# Side-chain swaps in a minibinder against an STY1053 family protein

The target was an STY1053 family phage-associated protein from Erwiniaceae.

Target sequence: MSRFTAKRLPIKTASDPILQAPVGALPEPDMAKKTQVEILVHTPFTFTDAKGEKVKFDAGRHNVDKDVSEHWFVVAHSNQTGGTSTSGSDEELQAQIDSLKTELDEKAKTIADLNEQIEAKDKANSILSEQLEAAQKAVKEK

Starting minibinder: SMFMMRRIARRLLKRLRRKLMRWARERGLNEGDYRNMDDLMISMESYIEKGDFISFYLLYRKD

Computed backbone of the complex, before any changes:
Amino acid sequence: MSRFTAKRLPIKTASDPILQAPVGALPEPDMAKKTQVEILVHTPFTFTDAKGEKVKFDAGRHNVDKDVSEHWFVVAHSNQTGGTSTSGSDEELQAQIDSLKTELDEKAKTIADLNEQIEAKDKANSILSEQLEAAQKAVKEK
Amino acid sequence: SMFMMRRIARRLLKRLRRKLMRWARERGLNEGDYRNMDDLMISMESYIEKGDFISFYLLYRKD
Repeated sequence: MSRFTAKRLPIKTASDPILQAPVGALPEPDMAKKTQVEILVHTPFTFTDAKGEKVKFDAGRHNVDKDVSEHWFVVAHSNQTGGTSTSGSDEELQAQIDSLKTELDEKAKTIADLNEQIEAKDKANSILSEQLEAAQKAVKEK
Repeated sequence: SMFMMRRIARRLLKRLRRKLMRWARERGLNEGDYRNMDDLMISMESYIEKGDFISFYLLYRKD
């Protein structure tokens, strides 16, 4: 009986795509063709598939096969939404990018100011060192 | 400064190219993927030349 073994049939030939409940209410007989996911492209690109055919993706939302959405080149140009998504994510991400850009500019300005302060303190230390040397010399003469 | 950012970005791009080529050889990628790798490198270099480091970083951090 080890139907349990057969059920787990984990022996799993990798050829078992979806088995299913193939009865009556089989709404999508070839589930393989219905795996569409939405991706959010942040940077335009042209994707070359395994057949050598090119697909252009402009920035924005696209519905693609799951295999395409998981492809390393597509993932590099997109933010995965995992399904039918709203446009609100794009707006929030763009706002975050703009905020980070502003923060980077502010930190660069702060670094420049600190470098100027370091130079001023180095100059002041040099002056104090000269004054100390002069005072030491004056004491020695007296 | 723009010079320092370009210099850093070009160094990162060179390292990324090496990583992707090694990764591609280990995985046995198809010819279309080698084209995609070339296109990625071209796009990232173009973003460096334009000074669009946000777009460069978005692509770099995914790889």

Every gain, loss and tie described here was computed rather than measured, as were the structures.

## The target's His71, Trp72 and Thr43

The first variant, Asp33→Glu in the binder's second helix, had lower predicted affinity than the starting design. Asp33 had hydrogen-bonded to the target's His71 and Trp72, whereas the glutamate version could not be placed reliably. The charge was unchanged, so the extra methylene may have carried the carboxylate out of position.

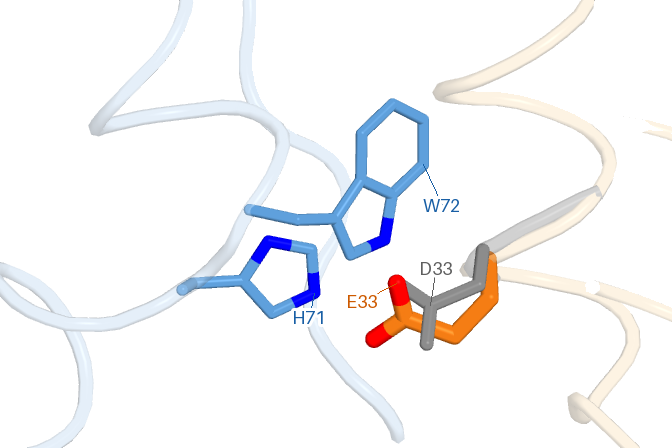
Asp33→Glu beside the target's His71 and Trp72, with the old side chain in gray, the new one in orange and target residues in blue. Dashes in these pictures mark polar contacts in a single prediction; only those that persist from model to model count as bonds in the text.

Tyr47→Leu, farther along that helix, was disfavored by the calculation. The tyrosine had rested against the target's Thr43, and with leucine the binding geometry became uncertain. A shorter aliphatic group probably could not stand in for the ring's reach.

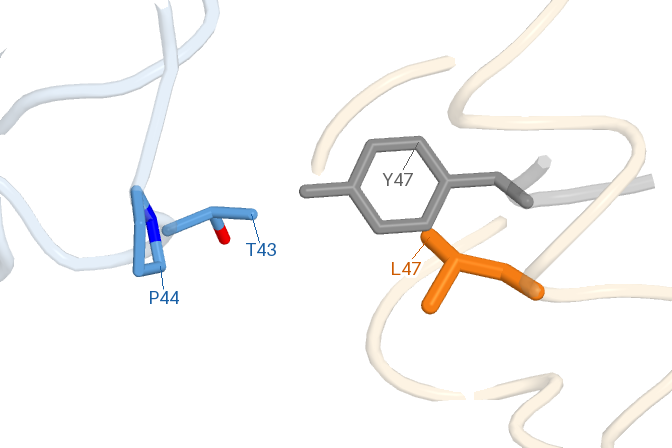
Tyr47→Leu with the target's Thr43 and Pro44.

With Met37→Thr, also in the second helix, predicted affinity fell, leaving the starting design as the incumbent, or best so far. Met37 had lain against the target's Trp72, and the variant gave no dependable model of the complex. Threonine's hydroxyl may have been a poor neighbor for the largely nonpolar indole.

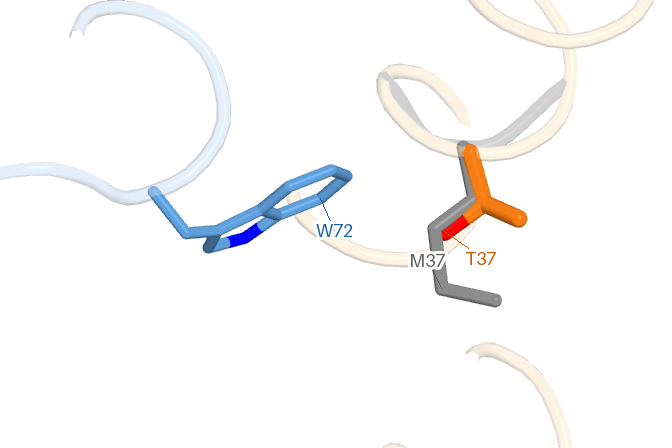
Met37→Thr next to the target's Trp72.

Leu29→Phe, in the loop between the binder's first two helices, was predicted to be beneficial and became the incumbent. Leucine had made no consistent contact, but phenylalanine reached the target's Trp72, plausibly because its longer, flat side chain suited another aromatic ring. Elsewhere, the binder's Lys62 picked up a contact with the target's Val75.

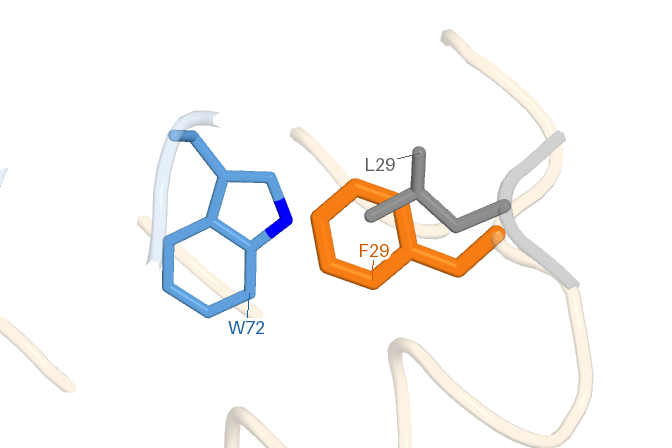
Leu29→Phe and the target's Trp72.

Predicted affinity rose with Leu59→Ile in the third helix, and this swap was carried forward alongside Phe29. Both isomers sat against the target's Thr43 and His77, while the binder's Lys62 let go of the target's Val75. The contacts therefore did not explain the gain, though isoleucine's branching may have fitted the site more closely.

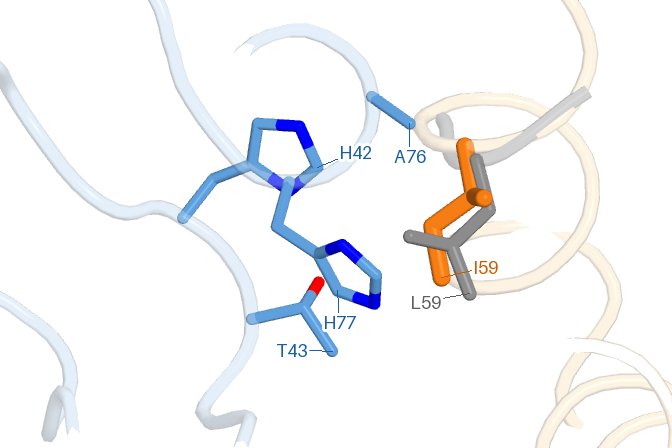
Leu59→Ile among the target's His42, Thr43, Ala76 and His77.

Met37→Val came out neutral in the calculation and was not kept. In the incumbent, Met37 only grazed the target's Trp72. Valine settled against that ring, and the contact between binder Lys62 and target Val75 returned. Valine is shaped like threonine, which suggested that polarity had been the earlier problem, although the two swaps were made in different backgrounds.

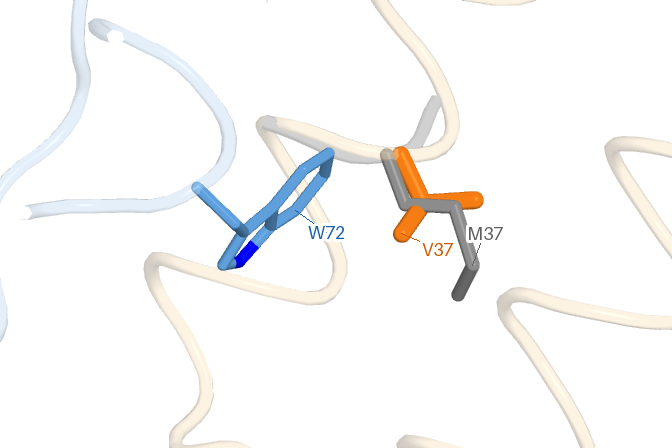
Met37→Val beside the target's Trp72.

## The target's Thr48 strand and Trp72 helix

Asn36→Glu, in the binder's second helix, scored far below the incumbent. Asn36 had nestled among the target's Phe47, Thr48, Trp72 and Phe73 and hydrogen-bonded to the Thr48 backbone. No trustworthy arrangement emerged with glutamate. A small neutral amide can both donate and accept hydrogen bonds, so a longer, charged side chain that only accepts them was probably a bad match for this aromatic enclosure.

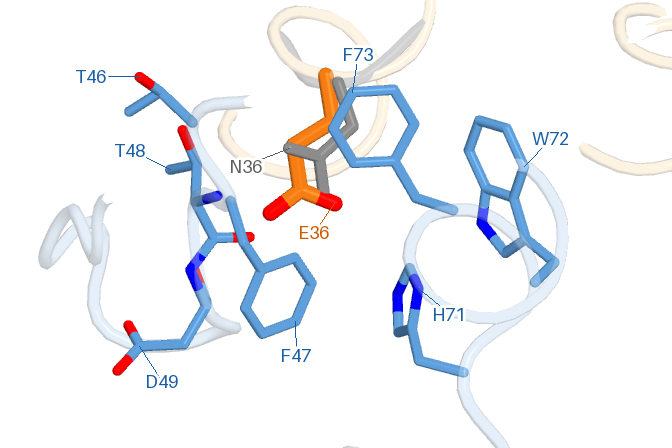
Asn36→Glu with target residues including Phe47, Thr48, Trp72 and Phe73.

The next variant combined Leu20→Val in the first helix with Asp63→Glu at the C-terminus, and predicted affinity was about unchanged. Valine lost the contact that Leu20 had made with the target's Trp72, while glutamate reached the target's Ala76 from a previously unengaged position. The binder's Asp33 also gained a hydrogen bond to Trp72. These effects may have canceled, or each may have been small. Neither swap was retained.

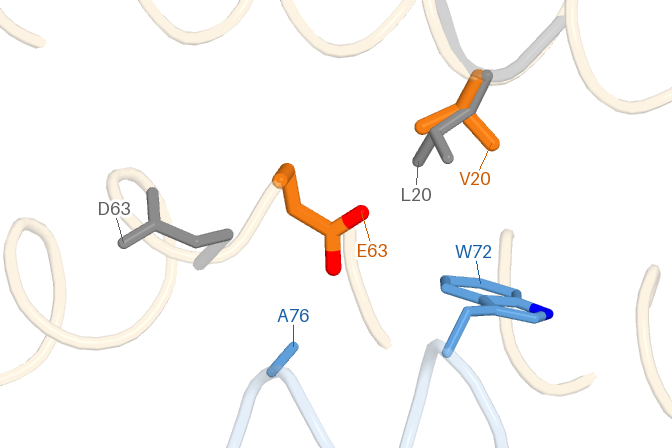
Leu20→Val and Asp63→Glu with the target's Trp72 and Ala76.

The calculation strongly disfavored Lys62→Trp at the end of the third helix. Lysine had leaned on the target's Ala76, and the tryptophan variant had no well-defined position on the target. A rigid indole may have been too bulky for a spot that accommodated a slender, flexible chain.

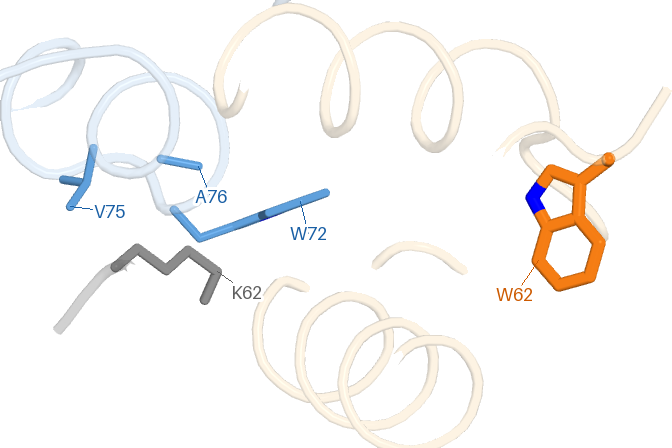
Lys62→Trp near the target's Trp72, Val75 and Ala76.

Trp23→Met in the first helix, paired with Arg61→Ser in the third, scored level with the incumbent, which stayed in place. Methionine touched the target's Trp72 as tryptophan had, so a nonaromatic hydrophobe appeared adequate there. Serine gave up only a glancing contact between the arginine and the target's Asn79.

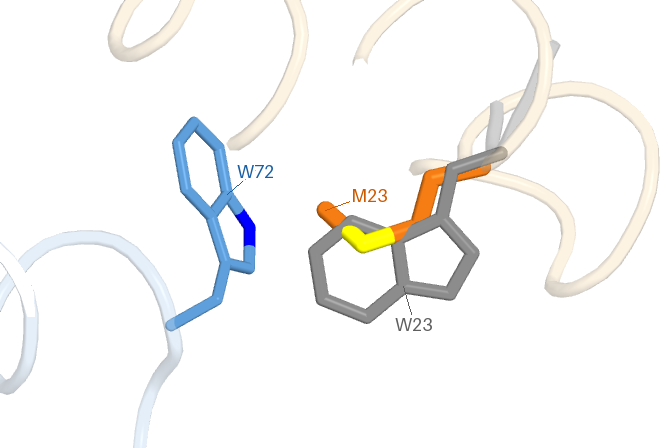
Trp23→Met against the target's Trp72.

## The target's His42–Thr43 loop and the neighboring helix

Tyr47→Ala was predicted to be deleterious. Removing the ring ended this position's contact with the target's Thr43. New contacts appeared elsewhere without making up the difference: binder Asp33 and Arg61 hydrogen-bonded to target Trp72 and Asn79, respectively, and binder Lys62 met target Val75. As with leucine, the likely shortcoming was reach.

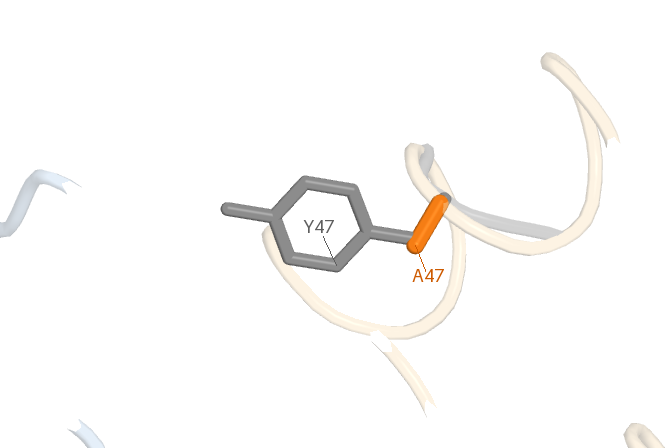
Tyr47→Ala, with no target residue near enough to be drawn.

Predicted affinity held steady when Arg6→Lys in the first helix was combined with Leu58→Met in the third, and the incumbent remained. Neither basic residue at position 6 engaged the target consistently. Methionine took over leucine's contact with the target's His42, as might be expected of a similarly sized hydrophobe, and the binder's Lys62 added a hydrogen bond to the target's Asn79.

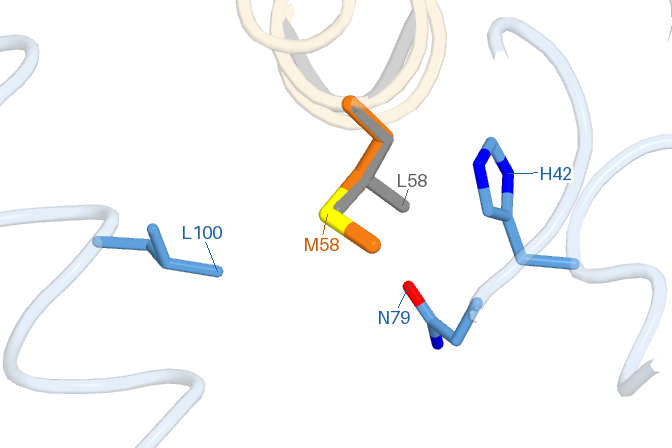
Leu58→Met with the target's His42, Asn79 and Leu100.

After Leu40→Val in the second helix, predicted affinity fell sharply. Leu40 had pressed against the target's Phe73, and the valine complex could not be modelled with any certainty. Valine is a carbon shorter and less comfortable in a helix, so it may have left a gap at the phenyl ring, weakened the helix, or both.

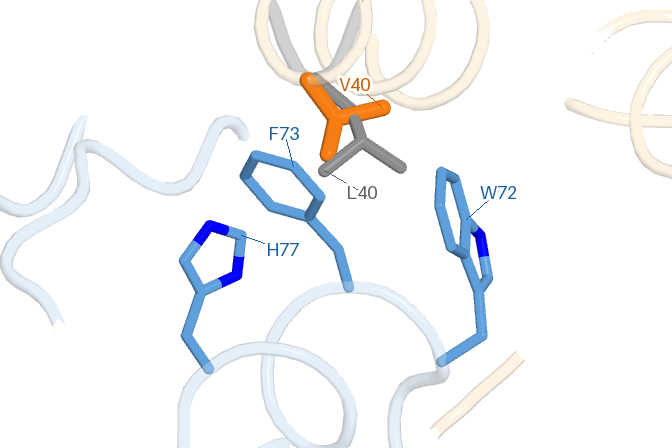
Leu40→Val facing the target's Trp72, Phe73 and His77.

Ile59→Gln gave much lower predicted affinity. Isoleucine had fitted against the target's Thr43 and His77, whereas glutamine left the binder without a convincing placement. Both leucine and isoleucine had made those contacts, which suggested a nonpolar site where an amide would shed water without finding replacement partners.

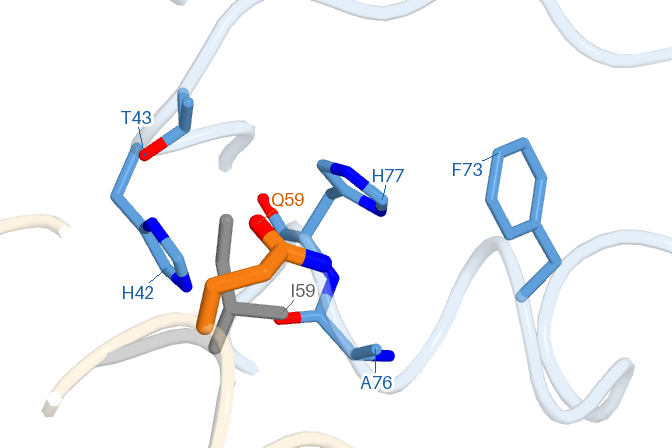
Ile59→Gln amid the target's His42, Thr43, Phe73, Ala76 and His77.

Together, Phe29→Tyr in the binder's loop and Leu58→Tyr in its third helix were heavily disfavored by the calculation. The original residues had contacted the target's Trp72 and His42, respectively, and the variant's structure was too uncertain to assign new contacts. The added hydroxyl at 29 or the added bulk at 58 could have been responsible, but neither swap was tried alone.

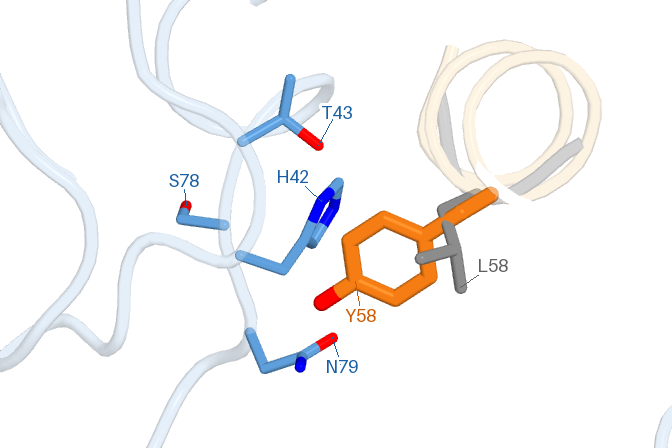
Leu58→Tyr near the target's His42, Thr43, Ser78 and Asn79.

A variant carrying Phe29→Trp and Tyr47→Leu scored below the incumbent. Tryptophan maintained the contact with the target's Trp72, but leucine did not hold on to the target's Thr43. The binder's Lys62 gained contact with target Val75 and a hydrogen bond to target Asn79. Because Tyr47→Leu had already been disfavored alone, it was the likelier cause, and the effect of Trp29 remained unresolved.

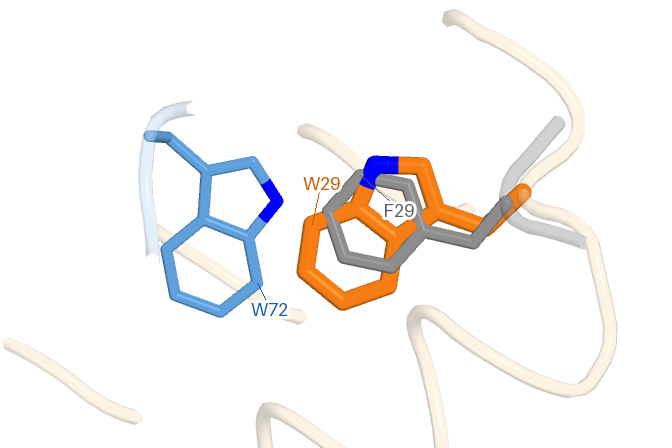
Phe29→Trp alongside the target's Trp72.

Tyr47→Gly with Ile59→His was predicted to be severely deleterious. Both original side chains had touched the target's Thr43, with Ile59 also meeting the target's His77, and no reliable binding mode was found without them. Glycine removes the side chain and tends to loosen helices, while histidine put a polar ring at an apparently aliphatic site. Either or both could have contributed.

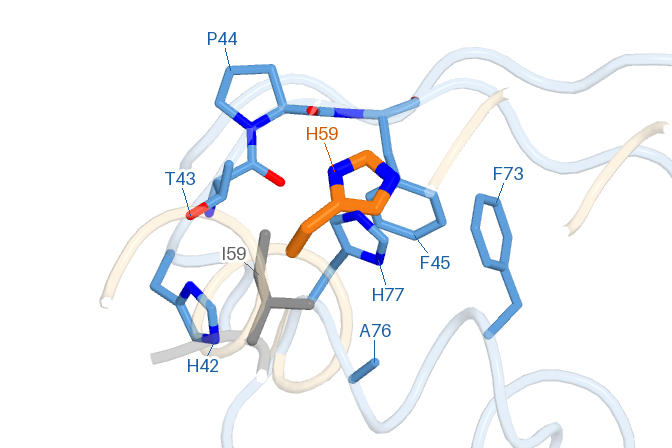
Ile59→His with target residues including His42, Thr43, Phe73 and His77.

## The binder's C-terminus and the target's Lys54

Asp63→His was predicted to be neutral and was not adopted. Where aspartate had lacked a lasting partner, histidine reached the target's Trp72. Simply touching that ring from the C-terminus was apparently not enough to raise predicted affinity.

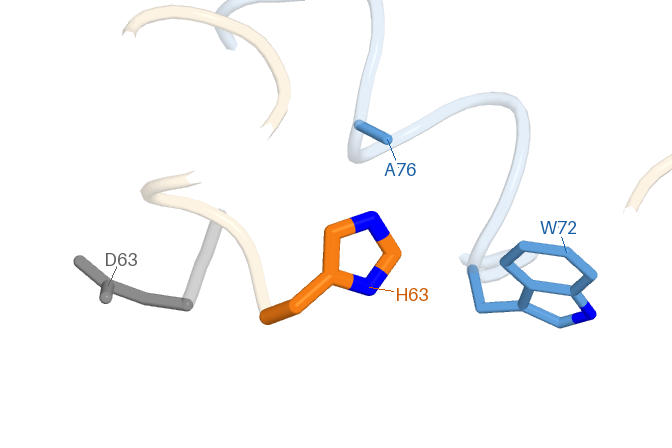
Asp63→His by the target's Trp72 and Ala76.

Arg35→Gln in the second helix, combined with Asp63→Phe, gave much higher predicted affinity, and the pair became the incumbent. Arg35 had lain on the target's Thr48 with its positive charge close to that of the target's Lys54. Glutamine preserved the Thr48 contact without the charge. Meanwhile, Phe63 covered the target's Trp72 and Ala76, neither of which the aspartate had steadily engaged. Relief of repulsion and added nonpolar burial were both plausible causes, and no variant separated them.

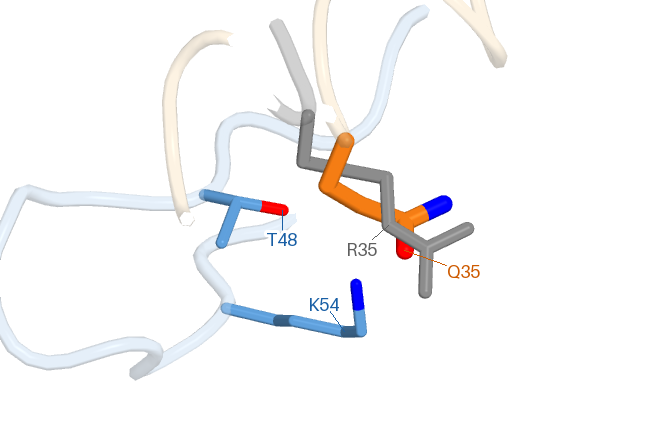
Arg35→Gln with the target's Thr48 and Lys54.

## The interface as a whole

The best design overall carried Leu29→Phe, Arg35→Gln, Leu59→Ile and Asp63→Phe. It scored far above the starting design, and its interface was predicted with confidence.

Final sequence: SMFMMRRIARRLLKRLRRKLMRWARERGFNEGDYQNMDDLMISMESYIEKGDFISFYLIYRKF

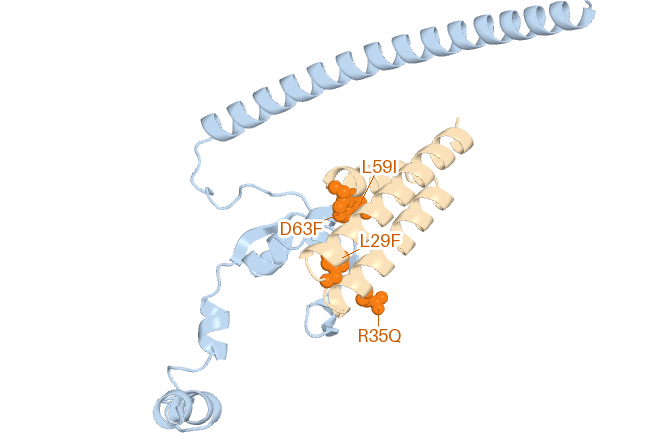
The whole final complex, with the target in pale blue, the binder in pale orange and the side chains that differ from the start as orange spheres.

The predictions favored surrounding the target's Trp72 with nonpolar side chains, here the binder's Leu20, Trp23, Phe29 and Phe63. Phenylalanine was preferred to leucine at 29, while the support for Phe63 came only jointly with Gln35, a neutral residue near the target's Lys54. They also favored short polar side chains for hydrogen bonding: binder Asn36 to the target's Thr48 backbone, and binder Asp33 to the target's His71.

Across the rest of the site, the calculation preferred the binder's Leu40 against target Phe73, its Ile59 against target Thr43 and His77, and its Tyr47 against target Thr43. A flexible lysine suited binder position 62, which in the final model lay along the target's Val75 and Ala76 and hydrogen-bonded to its Asn79 and Ser78 backbone. Binder positions 6, 20, 23, 37, 58 and 61 each tolerated a replacement, though mostly in paired swaps.

The single swaps that the predictions argued against most strongly were a longer, charged residue at binder position 36, a shorter one at 40, a polar one at 59 and a bulky ring at 62. Lengthening Asp33, trimming Tyr47 and placing threonine at 37 carried smaller but clear predicted costs.